A tryptophan lying between two cysteines, at the start of a helix, is the landmark of this site on a bacterial glutaredoxin domain-containing protein. The binder is a 126-residue nanobody (VHH). All structures and binding outcomes described here are computer predictions, and none has been measured.

Target sequence: MASTSTERRTSGPAKAGRKHQVLVFSTPTCSWCNREKKYLRERRVPFRDIDVSRDPQAAKDLVRRTGQMGVPVTIIDNGKPIIGFDKPQIDRLLGLGPS

Starting nanobody: EVQLVESGGGVVQPGGSLRLSCAASGFTFSDYGMYWYRQAAGIERELIASIFSGGFTYYVDSVKGRFTISRDNSENTMYLQMNSLRAEDTGLYYCARTKHPFTAYYGLNPEGYLYWGQGTLVTVSS

Computed backbone of the complex, before any changes:
Amino acid sequence: MASTSTERRTSGPAKAGRKHQVLVFSTPTCSWCNREKKYLRERRVPFRDIDVSRDPQAAKDLVRRTGQMGVPVTIIDNGKPIIGFDKPQIDRLLGLGPS
Amino acid sequence: EVQLVESGGGVVQPGGSLRLSCAASGFTFSDYGMYWYRQAAGIERELIASIFSGGFTYYVDSVKGRFTISRDNSENTMYLQMNSLRAEDTGLYYCARTKHPFTAYYGLNPEGYLYWGQGTLVTVSS
């Protein structure tokens, strides 16, 4: 029998991985929103999509929280809003490796 | 130092044409949505045309068919070709940009949420 060094490299707690709460504020006609949502789906990242064109209160709340009227806005784990499809920051906060 | 510098305004007779330019610097031009607004005396600024990353355009009804927005990302410049000008087209024309890259605006009146150029005056008079 060859090597028996079968011990897995565990770098800490034996967890299934961390879940992230991901909210994406968007509209159906926003091309950057659709690019971001496509990206998240391709990376198998679950997210909740909040369509601000159909929810006036969400639209008002988003302007209040961010001081601006643009989408997409992404909130990860109740953190600071990420304004625009900032792929590097999204990758960093979600632990996704850059290619 | 983000800069938006409009040029090409002037005095023209009804039915004439002008081409406005908006030269951009200090940011990655192709990442931002760009807008043309105008302001006539005594009236709030109004959106007249927009162009998104990817080249999709929008026009308000009053200019549709007469005005053409375009952008040249290699020259960091947006244009507005204005044909068949009318007296009601008189006003100060601004280019504007979203505050953040990779966004599109979802509101009707974003005036306080745009980065504005200085404006170029268009006067249509006989």

Residues are numbered sequentially along each chain, not by an antibody scheme. At the start, S53 in the binder's CDR2 touches that tryptophan, target W32, while CDR3 supplies the rest of the interface through H100, F102, T103, A104, Y105, Y106 and Y113. Each trial makes one or two swaps in the template, meaning the best design so far, and is compared with it.

Trial 1 makes the swap Y105F, at a CDR3 tyrosine that rests against target M69 and G70. All told, the variant is predicted to bind more strongly, and it becomes the template. F105 retains only the M69 contact, and binder S53 loses touch with target W32. The contacts do not explain the gain, though a ring without a hydroxyl may better suit the nonpolar methionine.

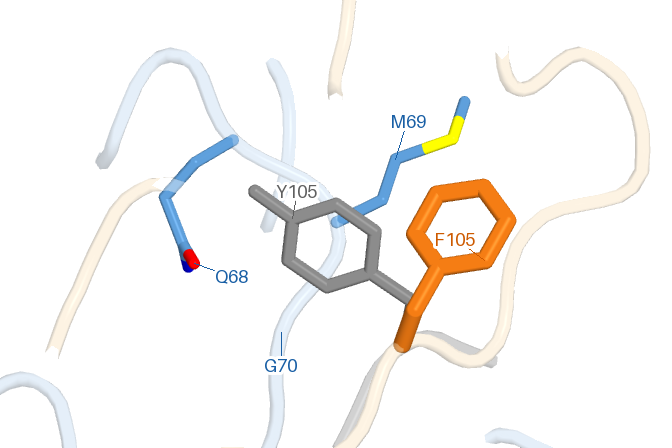
Y105F beside target Q68, M69 and G70, with the old side chain in gray, the new one in orange and target residues in blue. In every panel, a dashed line is a polar contact in that particular model; a bond that most other predictions lack is treated as absent in the text.

Trial 2, F102N, replaces a ring that lies against target W32, G84 and F85, at a position whose backbone hydrogen-bonds to that of F85. This variant is expected to bind far less tightly than the template. N102 keeps all these contacts and even adds a hydrogen bond to the F85 backbone. A small amide probably cannot replace the broad surface that phenylalanine offers to two aromatic neighbors.

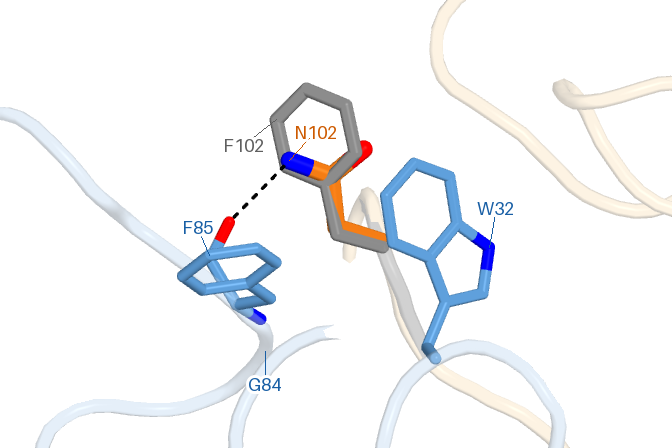
F102N with target W32, G84 and F85.

Trial 3 introduces H100L where the binder's histidine touches target Q68 and I83. The prediction classes this swap as strongly affinity-reducing. The variant cannot be placed reliably on the target, so there are no new contacts to interpret. Histidine's polarity may matter beside Q68, or its shape may support CDR3.

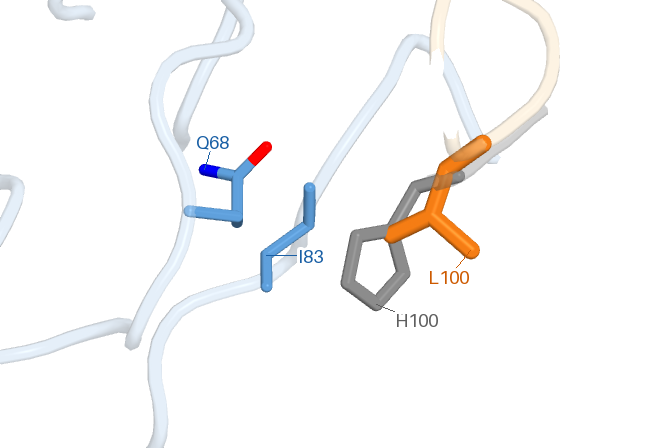
H100L with target Q68 and I83.

Trial 4 tests A104E at an alanine that touches target C30 and shares a backbone hydrogen bond with V71. In the model, the swap appears to boost binding, and it is carried forward. E104 keeps both interactions, reaches target S31 and W32, and hydrogen-bonds to both their backbones and to the S31 side chain. Free backbone NH groups at the start of a helix welcome an acceptor, so the glutamate plausibly caps this helix.

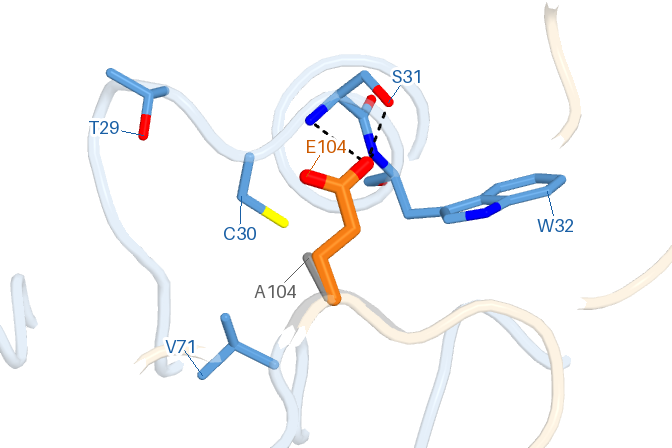
A104E among target T29, C30, S31, W32 and V71.

Trial 5, F105V, shrinks the binder side chain that leans on target M69. This swap is computed to disfavor binding, and F105 stays. Valine still touches M69, but binder E104 loses its hydrogen bond to the target W32 backbone. A short, branched side chain likely covers less of the methionine and may shift the adjoining loop.

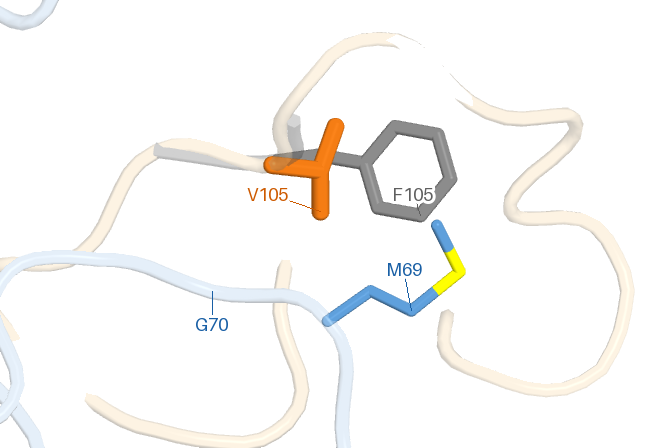
F105V with target M69 and G70.

Trial 6 makes the swap T103L, at a threonine seated against target G70, V71 and I83. Overall, the variant is predicted to bind more weakly. L103 holds G70 and V71 but loses I83, and binder H100 parts from target Q68. Leucine may be too bulky to fit this close to the target's backbone without displacing its neighbors.

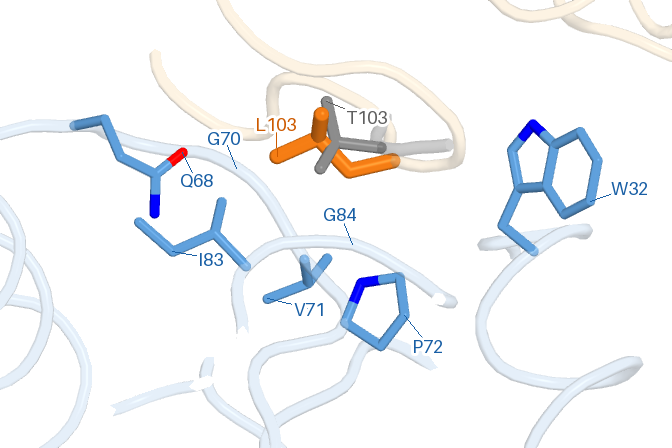
T103L with nearby target residues, including Q68, G70, V71 and I83.

Trial 7 introduces Y106P. The binder's tyrosine sits among target V52, A59, L62, M69, G70 and V71, hydrogen-bonding to the A59 backbone through its hydroxyl and to the M69 backbone through its own. The variant is expected to bind far less tightly than the template. P106 touches only M69 and makes neither bond. Proline has no aromatic ring to fill the pocket and no backbone NH to donate, and both deficits probably contribute.

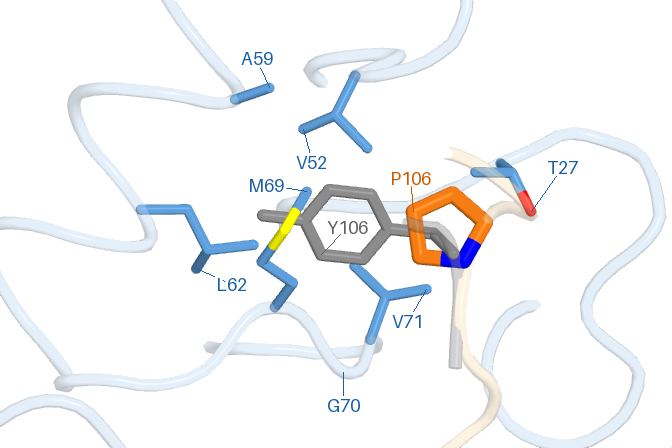
Y106P with target residues including V52, A59, L62, M69 and V71.

Trial 8, E104Q, removes the charge from the binder residue that engages target C30, S31, W32 and V71. The swap is classed as affinity-neutral in the prediction, and the template keeps E104. Glutamine preserves the C30 contact and the hydrogen bonds to the S31 and V71 backbones, while giving up the rest. This suggests that reaching the helix with an acceptor matters more than carrying a negative charge.

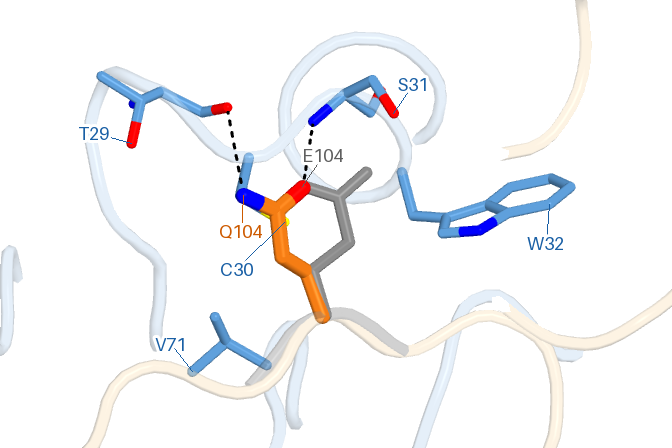
E104Q among target T29, C30, S31, W32 and V71.

Trial 9 tests P101L at a CDR3 proline that only grazes target I83 and G84. As modelled, the swap appears to compromise binding severely. No dependable arrangement of the complex emerges. Such slight contacts do not account for the loss, so the proline may instead hold the loop in a shape that presents its neighbors to the target.

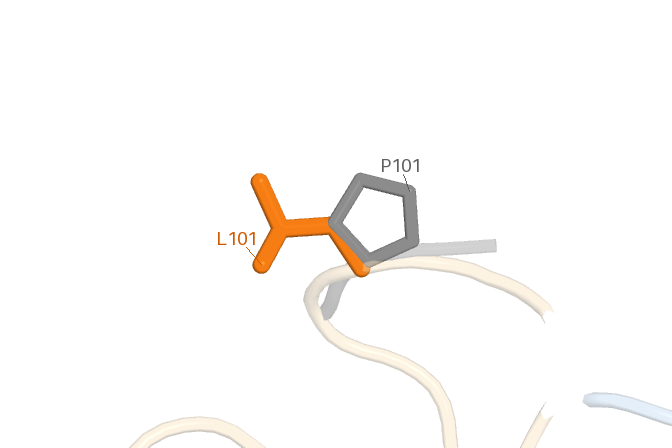
P101L, with no target residue close enough to be drawn.

Trial 10 combines H100P, at the histidine touching target Q68 and I83, with F105Y, which restores tyrosine beside target M69. Together, these swaps are computed to disfavor binding strongly. The binder's placement becomes uncertain. Tyrosine was already the poorer choice at 105, and a second consecutive proline could distort CDR3, but the trial does not separate their effects.

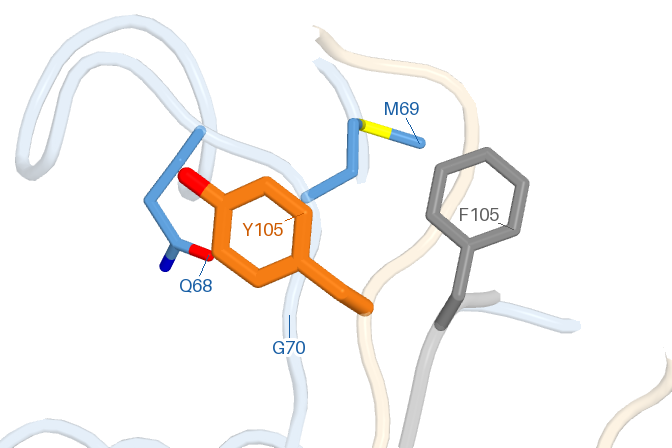
F105Y with target Q68, M69 and G70.

Trial 11 pairs T103S with Y113K. In the template, binder T103 meets target G70, V71 and I83, while binder Y113 covers target V63, Q68 and M69. All told, the variant is predicted to bind far more weakly. S103 merely brushes the target, and K113 finds no stable partner. Contacts also lapse between binder H100, E104 and Y106 and target Q68, S31 and G70, respectively, although binder F56 gains one with target T29. Lost packing at both swapped positions may loosen the whole loop, and neither swap can be blamed alone.

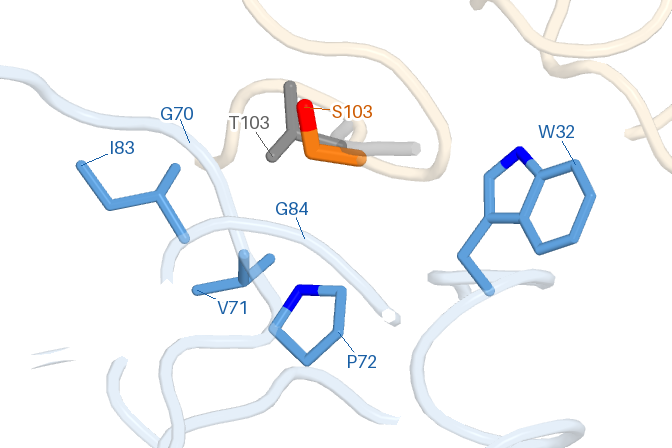
T103S with target W32, G70, V71, P72, I83 and G84.

Trial 12 makes the adjacent swaps E104L and F105G, replacing the glutamate bonded to target S31 and W32 and the ring on target M69. This variant is expected to bind far less tightly than the template. The model yields no trustworthy complex. Leucine's side chain cannot accept a hydrogen bond, and glycine removes the ring while adding flexibility, so either or both could be responsible.

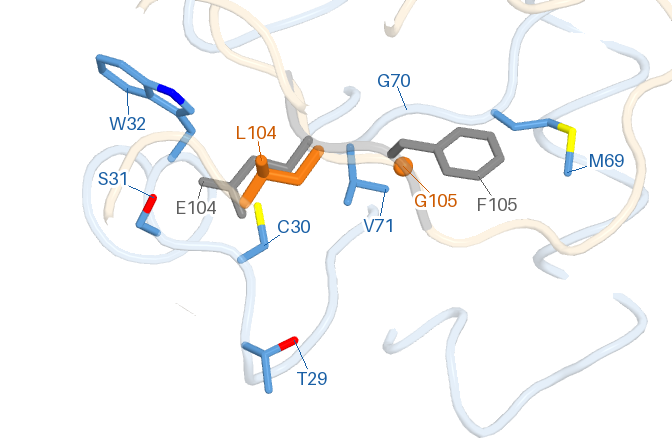
E104L and F105G with target residues including C30, S31, W32 and M69.

Trial 13 joins H100E to T103S. Both original residues touch target I83, with the histidine also meeting Q68 and the threonine G70 and V71. The prediction classes the pair as affinity-reducing. E100 keeps only I83, S103 makes just glancing contacts, and binder E104 loses its packing against target S31 and its bond to the W32 backbone. The penalty cannot be divided between the swaps, but it is milder than that of H100L alone, hinting that position 100 tolerates a polar replacement better.

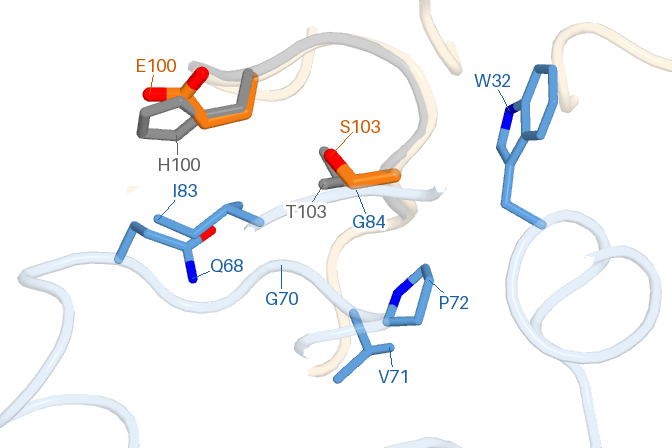
H100E and T103S with target residues including Q68, G70, V71 and I83.

Trial 14 combines S53N in CDR2 with Y106F in CDR3. In the current template, the serine touches and hydrogen-bonds to target W32, and the tyrosine fills the pocket lined by target V52, A59 and L62. In the model, the pair appears to boost binding, and both swaps enter the template. N53 rests on W32 without the hydrogen bond. F106 keeps the packing and the backbone bond to target M69, losing only the bond to A59. The largely nonpolar pocket may prefer a plain ring, though the gain could also come from N53.

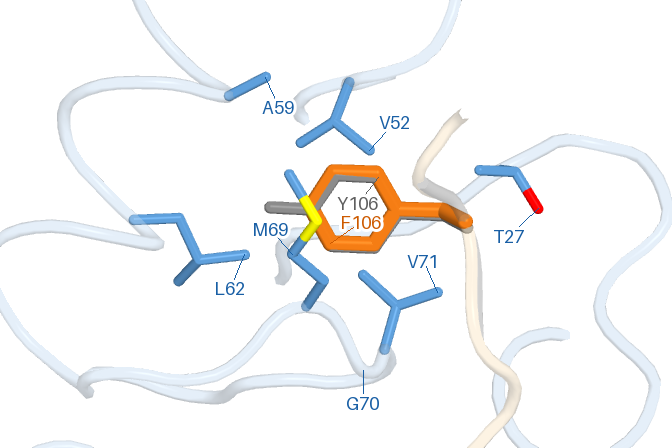
Y106F with target residues including V52, A59, L62, M69 and V71.

Trial 15 tests E104S. The binder's glutamate now touches target C30 and hydrogen-bonds to the backbone and side chain of S31, as well as to the V71 backbone. This swap is computed to disfavor binding, so E104 remains. Serine retains the C30 contact and V71 bond but loses both bonds to S31. Like alanine, it is probably too short to reach the helix as glutamate and glutamine do.

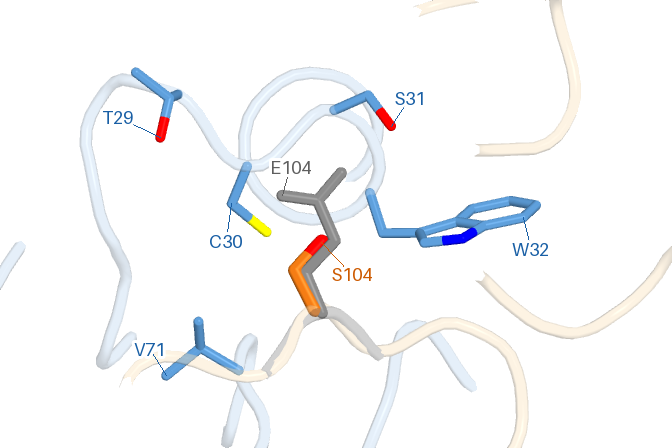
E104S among target T29, C30, S31, W32 and V71.

Trial 16 introduces F56R at a CDR2 phenylalanine that lies against target S31. On balance, the variant is predicted to bind more strongly, and the swap is kept. R56 trades that contact for a hydrogen bond to the target T29 backbone, while binder E104 loses its bond to the S31 side chain. A long, flexible donor may suit this polar edge better than an aromatic ring does.

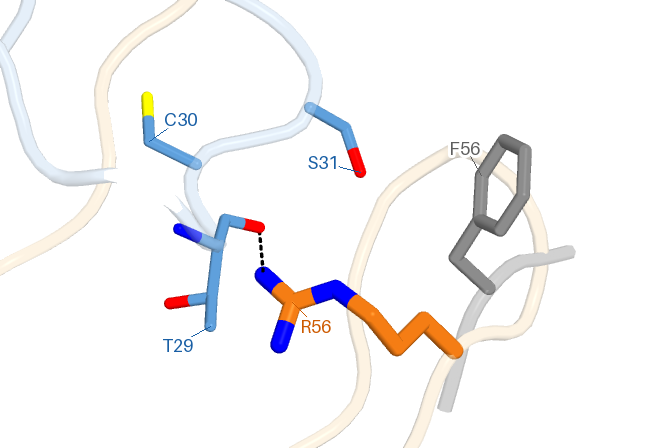
F56R with target T29, C30 and S31.

The best design overall is the trial 16 variant, which carries S53N, F56R, A104E, Y105F and Y106F and is predicted to bind far better than the starting nanobody. Its interface is modelled with confidence and includes a hydrogen bond from binder N53 to target R35.

Final sequence: EVQLVESGGGVVQPGGSLRLSCAASGFTFSDYGMYWYRQAAGIERELIASIFNGGRTYYVDSVKGRFTISRDNSENTMYLQMNSLRAEDTGLYYCARTKHPFTEFFGLNPEGYLYWGQGTLVTVSS

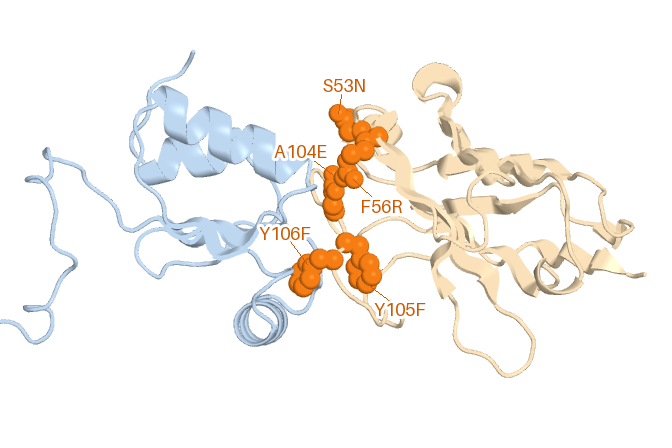
The whole final complex, with the target in pale blue, the binder in pale orange and side chains that differ from the start as orange spheres.

Against this target, the predictions favor a CDR3 whose backbone at positions 102, 104 and 106 hydrogen-bonds to that of target F85, V71 and M69, respectively. They favor phenylalanine at 102 against target W32 and F85, at 105 over M69, and at 106 in the pocket of V52, A59 and L62. Position 104 does best with an acceptor long enough to reach the target S31 backbone, either glutamate or glutamine. Binder H100, P101 and T103 are best retained, as is probably Y113, which was changed only in a pair. In CDR2, the predictions favor arginine at 56 reaching target T29, and asparagine at 53 at least in the company of F106. They disfavor replacing the CDR3 aromatic rings with small side chains, shortening 104, placing leucine at 100, 101 or 103, and putting proline where the backbone donates a hydrogen bond.